A helical minibinder against a MerR regulatory protein

A glycine lies in the middle of this site on a MerR regulatory protein from Actinomycetes, leaving a stretch of helix open to close approach. Leucines and alanines surround it, and charged side chains line the rim.

The target sequence: MKSSSVELSIGELAARFGLAPHVLRHWESIGLLRPARRVNGRRRYTAEHVGLVALILRGKDAGFSLEQMRDLLVAPDGETRRALLTDHLAALDAKIAQLQRARALVEHTLKCTADDFLTCPDLHALLDELVAESLAVPDPAQRSGPSCLARQEP

The starting minibinder, 76 residues long: SAAEVAAAWALLFELYAGLHPEKFSEEQLQDKLDFLDALERRFPGEEEMVLFIRGLKDRIQDEQEERRRQQRQQQQ

The two are predicted to dock like this:
């Protein structure tokens, strides 16, 4: 008998991590998790699966989607996994930049002495930048006018 | 530290994702066991990590045992 022969139900495994069983069924459906075996139609899991669930949860905390983690697990070699991780770093960098702009908006609001911050041109400029950056589809209505950001050619 | 634990999990993921014991040399299997032993010793209070490590070691040791069984059969 090996320690890996210790078996858990889906309910026991999910409860260990404060998850509902349907979360683990979803992870199985997308290829992240497979039971060790089925006994009378019931899923059985091992100590290895306890570690695998912990790993998946840590990946979510690091900003990976479930699909990204599936792609890392099924990657055919380390070069492919490295490329996937490089793409994730780029996505994290974009999120950091977005958060830094959001932070600047909050910081400006705290420093603004106007009676009505809704009339502050710097706030409107920051909001326009945040909206434009979040859209993937070209939209002529997003084109900024010459209001407070116009650049003059000599 | 939390950074060391996170790094350990990243290394364990890399090992797990590429783990096909039947495709490795005996030296590679032993190297992986030595690595797993060191991690387990380094982080004894990380319960989920220790369980994961032990599960991975079992898979490697099962392959080693199968190879030894086959070798004994060839000696008959």
């Amino acid at each position: 008998m090996k320690s890996s022969s210790v078996e858990l139900s889906i309910g026991e495994l999910a409860a260990r991590f404060g998850l509902a069983p349907h979360v683990l069924r979803h992870w199985e459906s997308i290829g992240l998790l497979r039971p060790a075996r089925r006994v009378n139609g019931r899923r059985r899991y091992t100590a290895e699966h306890v570690g695998l669930v912990a790993l998946i949860l840590r990946g979510k905390d690091a900003g990976f989607s479930l699909e990204q983690m599936r792609d890392l697990l099924v990657a055919p070699d380390g070069e492919t996994r490295r490329a996937l991780l490089t793409d994730h770093l780029a996505a994290l960098d974009a999120k950091i930049a977005q958060l830094q702009r959001a932070r600047a908006l909050v910081e400006h609001t705290l420093k603004c002495t106007a009676d009505d911050f809704l009339t502050c041109p710097d706030l409107h400029a920051l909001l326009d930048e945040l909206v434009a950056e979040s859209l993937a589809v070209p939209d002529p209505a997003q084109r900024s006018g010459p209001s407070c950001l116009a650049r003059q050619e000599p | 530290s939390a950074a060391e634990v996170a790094a350990a999990w990243a290394l364990l993921f890399e090992l797990y994702a590429g783990l096909h014991p039947e495709k490795f040399s005996e030296e590679q299997l032993q190297d992986k066991l030595d690595f797993l032993d060191a991690l387990e010793r380094r982080f004894p209070g990380e319960e989920e990590m220790v369980l994961f490590i032990r599960g991975l070691k079992d898979r490697i040791q099962d392959e080693q045992e199968e190879r030894r069984r086959q070798q004994r059969q060839q000696q008959q």

Every structure and every shift in binding described here is a computed prediction, unconfirmed by measurement.

On the binder's first helix, Trp9 covers target Gly51, Ala54, Leu55 and Arg58, while Phe13 and Tyr16 rest on target leucines and Glu14 pairs with target Arg81. Its third helix lays Glu48, Leu51 and Phe52 on the adjoining surface, flanked by salt bridges. Each round changes binder residues in the working design, which is the best design so far.

Round 1 changes glutamate 14 to lysine and arginine 59 to methionine. Think of the pair as a large downgrade to predicted binding. The old residues form salt bridges with target Arg81 and Glu48, respectively. Lysine would bring a positive charge toward an arginine, and methionine has no charge to offer. No reliable bound arrangement emerges, and either change could be responsible.

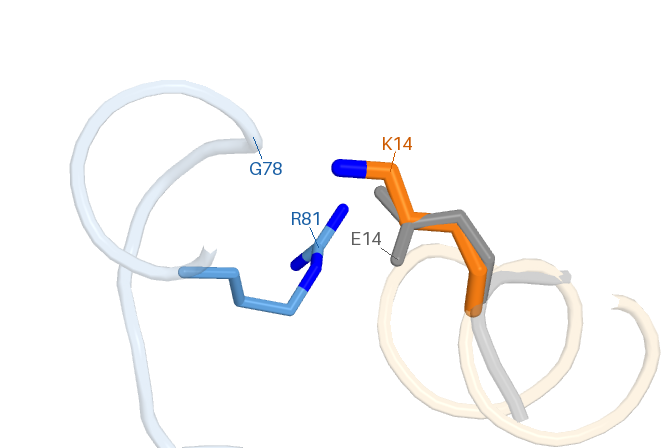
Glutamate 14 to lysine, overlaid on the earlier pose near target Gly78 and Arg81, with the old side chain gray, the new one orange and target residues blue. These views use one predicted model apiece and draw its polar contacts as dashes; the text follows the consensus of the predictions, so the two can differ.

With leucine 51 to proline, phenylalanine 52 to tyrosine, aspartate 62 to glutamate and glutamate 65 to isoleucine in round 2, the binder's predicted hold loosens sharply. Binder Leu51 ordinarily rests on target Ala47 and Val50, and Phe52 on target Glu48, Gly51, Leu52 and Leu55. Proline may disrupt the helix, and tyrosine may bury a hydroxyl, but the variant's placement is too uncertain to tell.

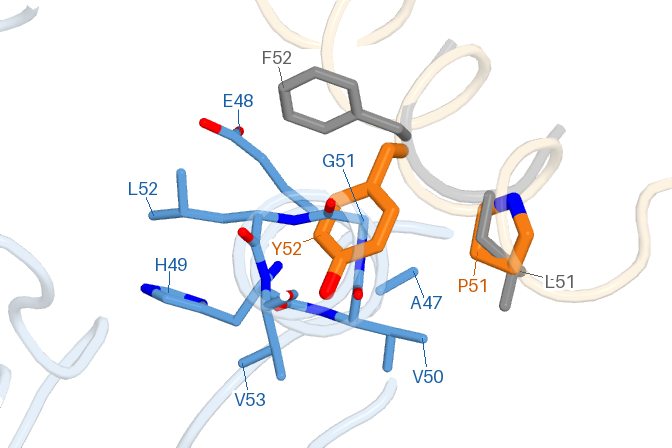
Phenylalanine 52 to tyrosine and leucine 51 to proline, overlaid on the earlier pose beside target Ala47 through Val53.

Versus the working design, round 3's phenylalanine 13 to methionine and aspartate 58 to glutamate are predicted to bind about equally well. Methionine keeps target Leu55 but gives up Leu72 and Leu73. The longer acid loses the hydrogen bonds to target Ser3 and Ser4, and binder Asp62 parts from target Lys2. The contacts do not explain why this costs so little. Neither change is kept.

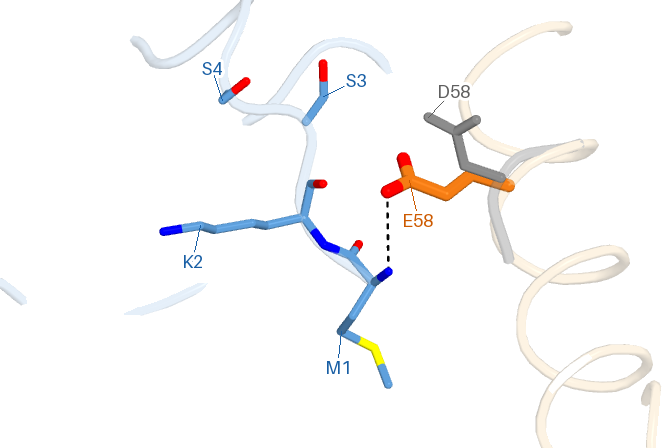
Aspartate 58 to glutamate beside target Lys2, Ser3 and Ser4.

In round 4, think of alanine 8 to glycine and histidine 20 to arginine as an upgrade to predicted binding. Neither position touches the target steadily, before or after. Elsewhere, binder Leu56 settles against target Glu48, so the benefit may be indirect. Both changes enter the working design.

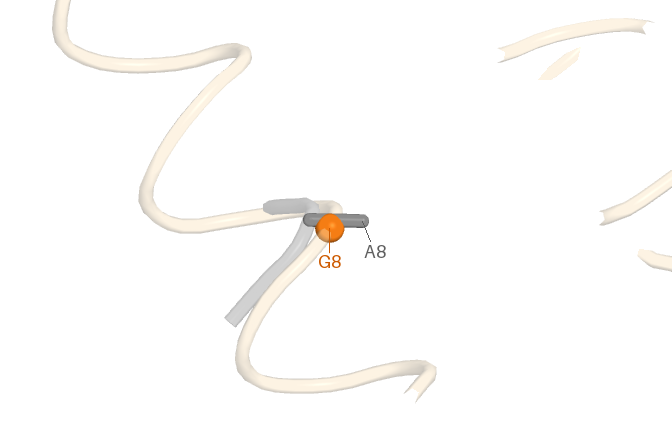
Alanine 8 to glycine, with no target residue near enough to draw.

With aspartate 58 to leucine in round 5, the modelled hold loosens. Aspartate lies against target Lys2 and hydrogen bonds to Ser3, whereas leucine finds no lasting partner. Since glutamate is tolerated in round 3, this target loop may simply prefer a polar or acidic neighbour. Aspartate stays.

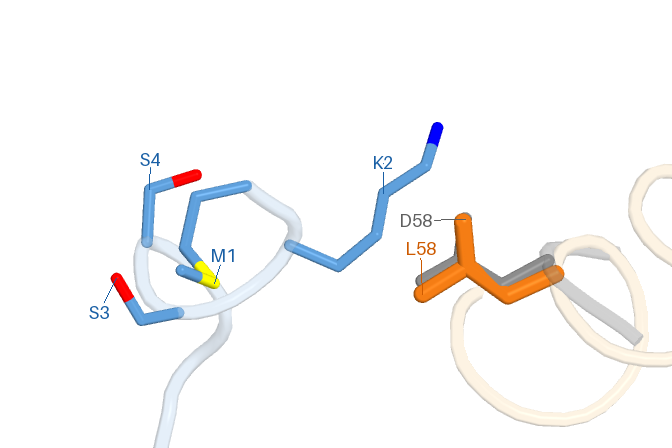
Aspartate 58 to leucine beside target Lys2, Ser3 and Ser4.

Versus the working design, arginine 54 to leucine in round 6 is predicted to bind worse. Arginine only grazes target Ser3, while leucine sits against both Lys2 and Ser3, but binder Leu56 loses target Glu48. Nonpolar contact with this polar loop apparently earns little, and the change is dropped.

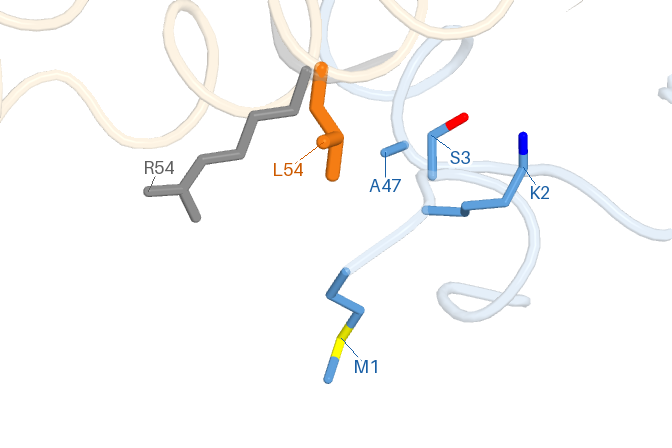
Arginine 54 to leucine near target Lys2, Ser3 and Ala47.

Round 7 combines alanine 6 to glutamine, glutamate 48 to isoleucine, leucine 51 to valine and phenylalanine 52 to tyrosine. Think of the set as a large downgrade to computed binding. In the working design, binder Glu48 pairs with target Arg16 and lies across Phe17, Val50 and Ala54. Isoleucine removes that charge and, like valine, branches near the backbone, which helices tend to disfavor. The variant has no dependable pose, and no single cause can be separated out.

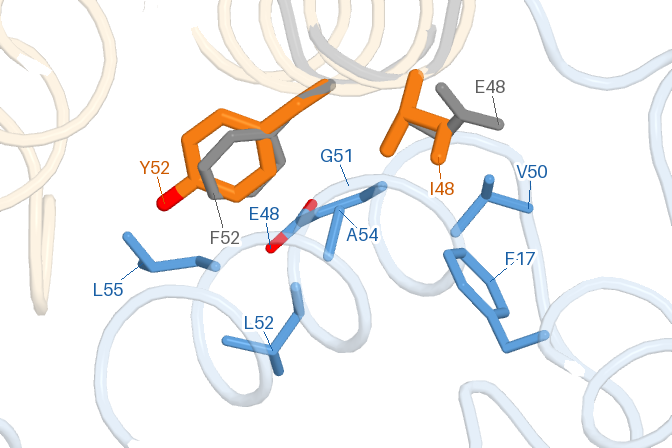
Glutamate 48 to isoleucine and phenylalanine 52 to tyrosine, overlaid on the earlier pose near target Phe17, Val50, Gly51 and Leu55.

With alanine 6 to glutamate in round 8, the predicted hold tightens. Alanine hardly reaches target Arg58, but glutamate forms a salt bridge with it. The gain probably comes from giving an opposite charge to an arginine that already lies against binder Trp9. The change is carried forward.

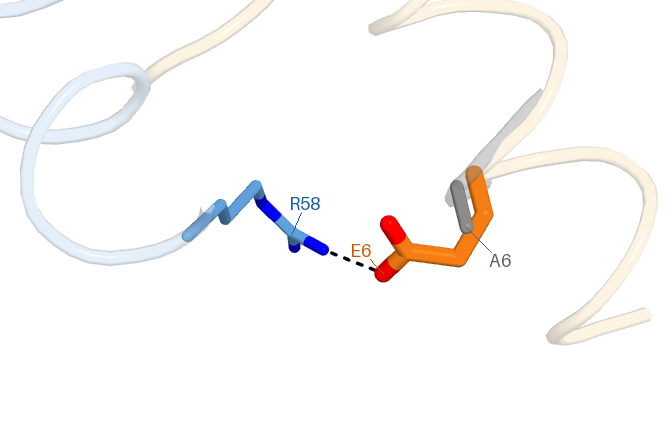
Alanine 6 to glutamate beside target Arg58.

Round 9 brings glutamate 14 to aspartate, glycine 18 to serine, lysine 23 to glutamine and glutamate 63 to tyrosine. Versus the working design, this variant is predicted to bind better. The shorter acid keeps the bridge to target Arg81, serine just brushes that arginine, and the other two positions make no steady contact. Binder Arg20 now hydrogen bonds to the backbone of target Ala75, although it also nears the like charge of Arg81. All four changes are kept, with the credit unresolved.

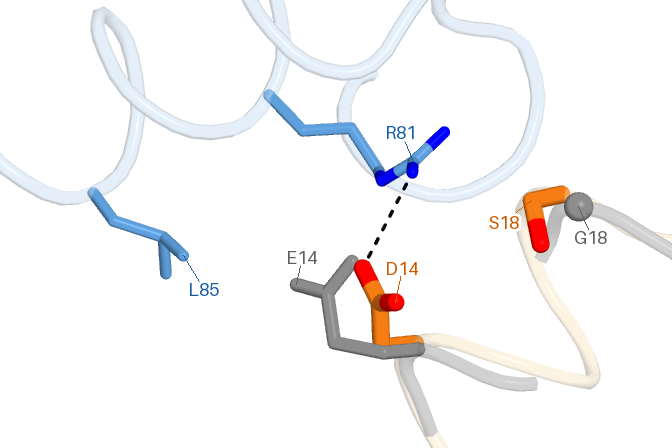
Glutamate 14 to aspartate and glycine 18 to serine near target Arg81 and Leu85.

Think of round 10's glycine 55 to arginine as a large downgrade to expected binding. The glycine skims target Ala47 and Glu48, where there is probably little room for a long side chain, even one attracted to glutamate. The variant cannot be placed with confidence, and glycine remains.

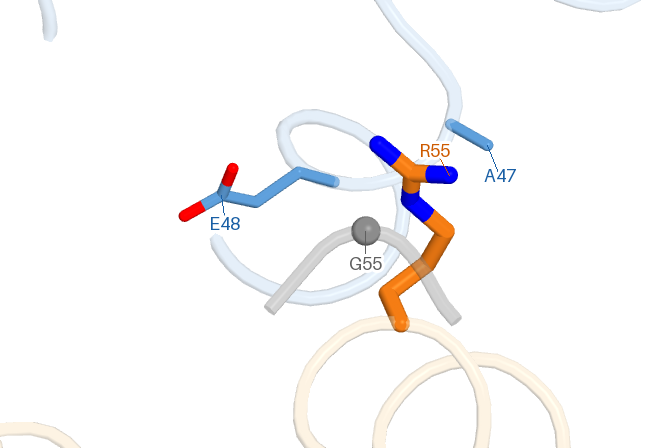
Glycine 55 to arginine beside target Ala47 and Glu48.

With serine 18 to tyrosine in round 11, the computed hold loosens greatly. The ring makes fuller contact with target Arg81 than serine does, but binder Ala17 loses that arginine and binder Arg20 loses its hydrogen bond to target Ala75. The added bulk seems to push its neighbours off their partners, and serine is retained.

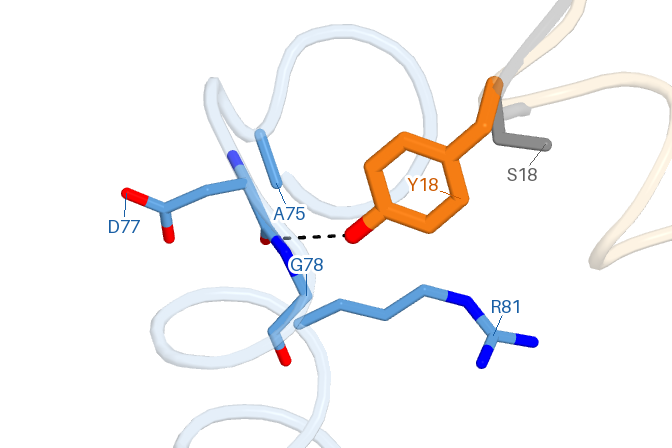
Serine 18 to tyrosine near target Ala75, Asp77, Gly78 and Arg81.

Round 12 changes serine 1 to glycine, glutamate 6 to phenylalanine, aspartate 14 to glutamate and serine 18 to glycine. Versus the working design, the result is predicted to bind far worse. The salt bridges to target Arg58 and Arg81 both disappear. Phenylalanine cannot supply the first, but Glu14 makes the second in earlier designs, so its failure here presumably depends on the surrounding sequence.

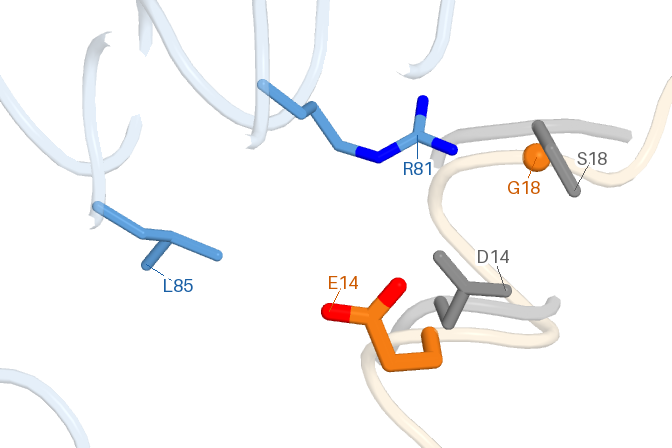
Aspartate 14 to glutamate and serine 18 to glycine near target Arg81 and Leu85.

In round 13, think of glutamate 48 to proline and leucine 51 to aspartate as a large downgrade to modelled binding. Proline keeps target Phe17 but leaves Val50 and Ala54. Aspartate gains a bridge to target Arg16 while binder Glu47 loses its own, and binder Asp58 loses its hydrogen bond to target Ser3. A strained helix and a charge against nonpolar target Ala47 and Val50 are both plausible costs.

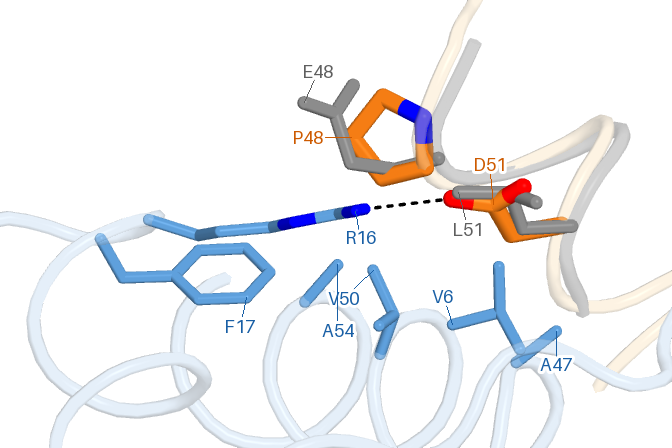
Leucine 51 to aspartate and glutamate 48 to proline near target Arg16, Phe17, Ala47 and Val50.

With valine 5 to tyrosine, phenylalanine 13 to isoleucine, aspartate 14 to leucine and arginine 20 to tryptophan in round 14, the predicted hold becomes much looser. The binder takes a different pose, with its Tyr5 on target Ala62 and its Trp20 on target Gly31, Leu33 and Arg34. These contacts apparently cannot repay the lost bonds to target Arg81 and Ala75 and the thinner packing at binder position 13.

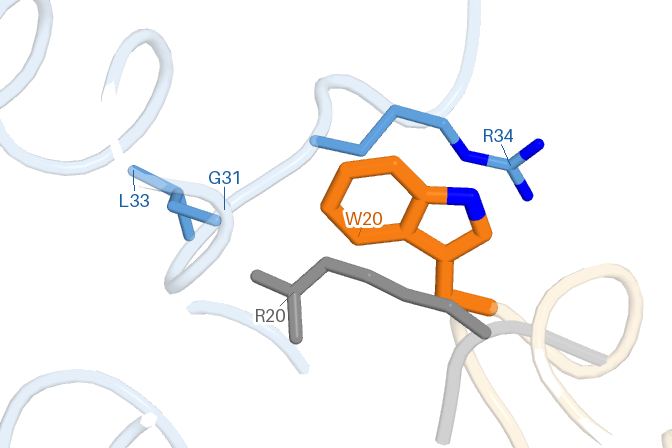
Arginine 20 to tryptophan near target Gly31, Leu33 and Arg34, with the old binder overlaid on the new pose.

Versus the working design, round 15's phenylalanine 13 to leucine and leucine 15 to phenylalanine are predicted to bind better. Leu13 keeps target Leu55 while releasing Leu72 and Leu73, and binder position 15 has no steady partner either way. Binder Arg20 no longer sits close to target Arg81, which may ease repulsion, but the contacts offer no fuller explanation. Both changes are adopted.

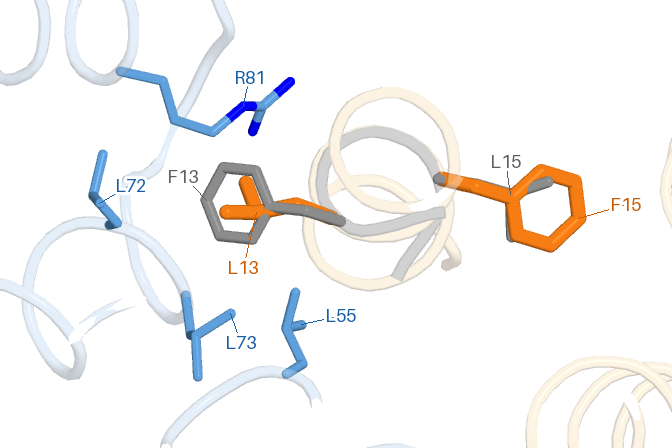
Phenylalanine 13 to leucine and leucine 15 to phenylalanine, with target Leu55, Leu72, Leu73 and Arg81.

Round 16 pairs aspartate 14 to leucine with glutamate 48 to histidine. Think of them as a large downgrade to predicted binding. Leucine trades the bridge to target Arg81 for contact with Leu85, and histidine lies on target Phe17, Val50 and Ala54. The first helix gains some nonpolar contacts, but binder Trp9, Ala17 and Glu47 lose target Gly51, Arg81 and Arg16, respectively. Extra packing appears a poor substitute for the charge pairs.

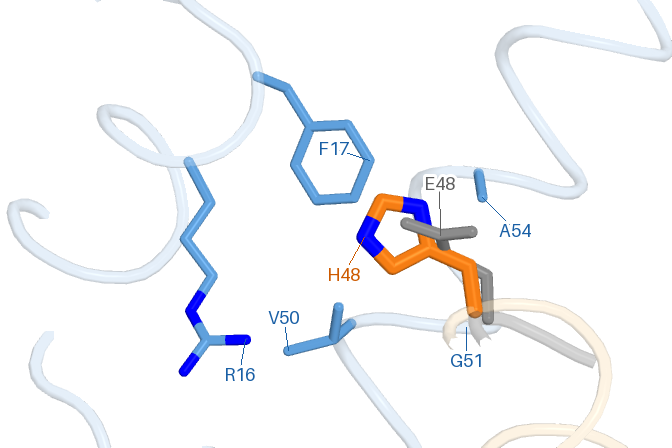
Glutamate 48 to histidine near target Arg16, Phe17, Val50 and Ala54.

With glutamate 6 to aspartate in round 17, the modelled hold is essentially unchanged. Either acid bridges to target Arg58, suggesting that charge matters more here than length. Binder Asp58 also settles against target Ser3. The working design keeps glutamate.

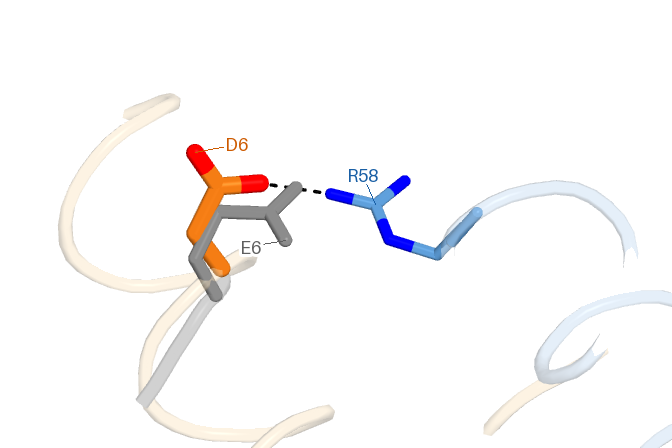
Glutamate 6 to aspartate beside target Arg58.

Versus the working design, round 18's tryptophan 9 to aspartate and leucine 56 to asparagine are predicted to bind far worse. Tryptophan spreads over target Gly51, Ala54, Leu55 and Arg58, and leucine leans on target Glu48. Small polar replacements would probably leave this largely nonpolar patch uncovered. No trustworthy pose results, and the two effects cannot be separated.

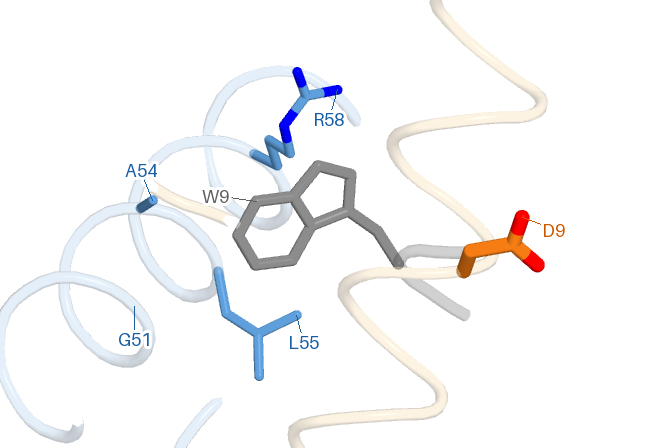
Tryptophan 9 to aspartate, overlaid on the earlier pose beside target Gly51, Ala54, Leu55 and Arg58.

The best design overall comes from round 15 and also carries the changes of rounds 4, 8 and 9. It is predicted to bind far better than the start, with a confidently modelled interface.

Its sequence: SAAEVEAGWALLLDFYASLRPEQFSEEQLQDKLDFLDALERRFPGEEEMVLFIRGLKDRIQDYQEERRRQQRQQQQ

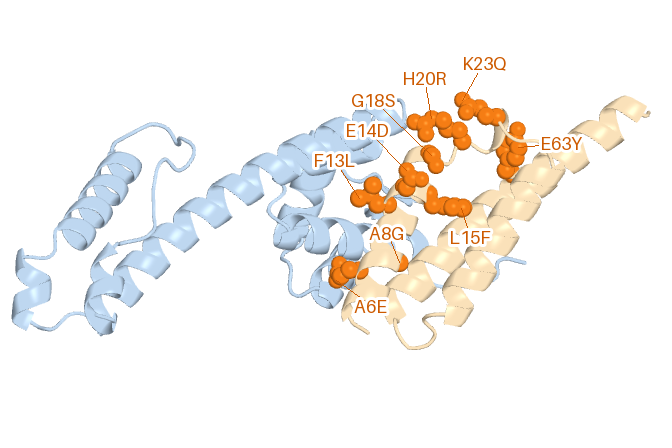
The whole final complex, with the target pale blue, the binder pale orange and side chains that differ from the start as orange spheres.

The predictions favor a nonpolar centre bordered by complementary charges. Binder Trp9 and Phe52 cover target Gly51 and Leu55, supported by Leu13, Tyr16 and Ala17 on the target's leucines, Leu51 on target Ala47 and Val50, and Glu48 on target Phe17 and Ala54. The case for these rests on contacts and combined changes, and position 13 appears to accept phenylalanine or methionine too.

At the rim, they favor acids at binder positions 6 and 14, facing target Arg58 and Arg81, and a polar or acidic residue at binder position 58 beside the target's N-terminal loop. Binder Glu47, Arg59 and Asp62 retain their bridges to target Arg16, Glu48 and Lys2. The predictions disfavor bulk at binder positions 18 and 55, leucine at 54 or 58, and combinations that put proline in the third helix or exchange salt bridges for more hydrophobic contact.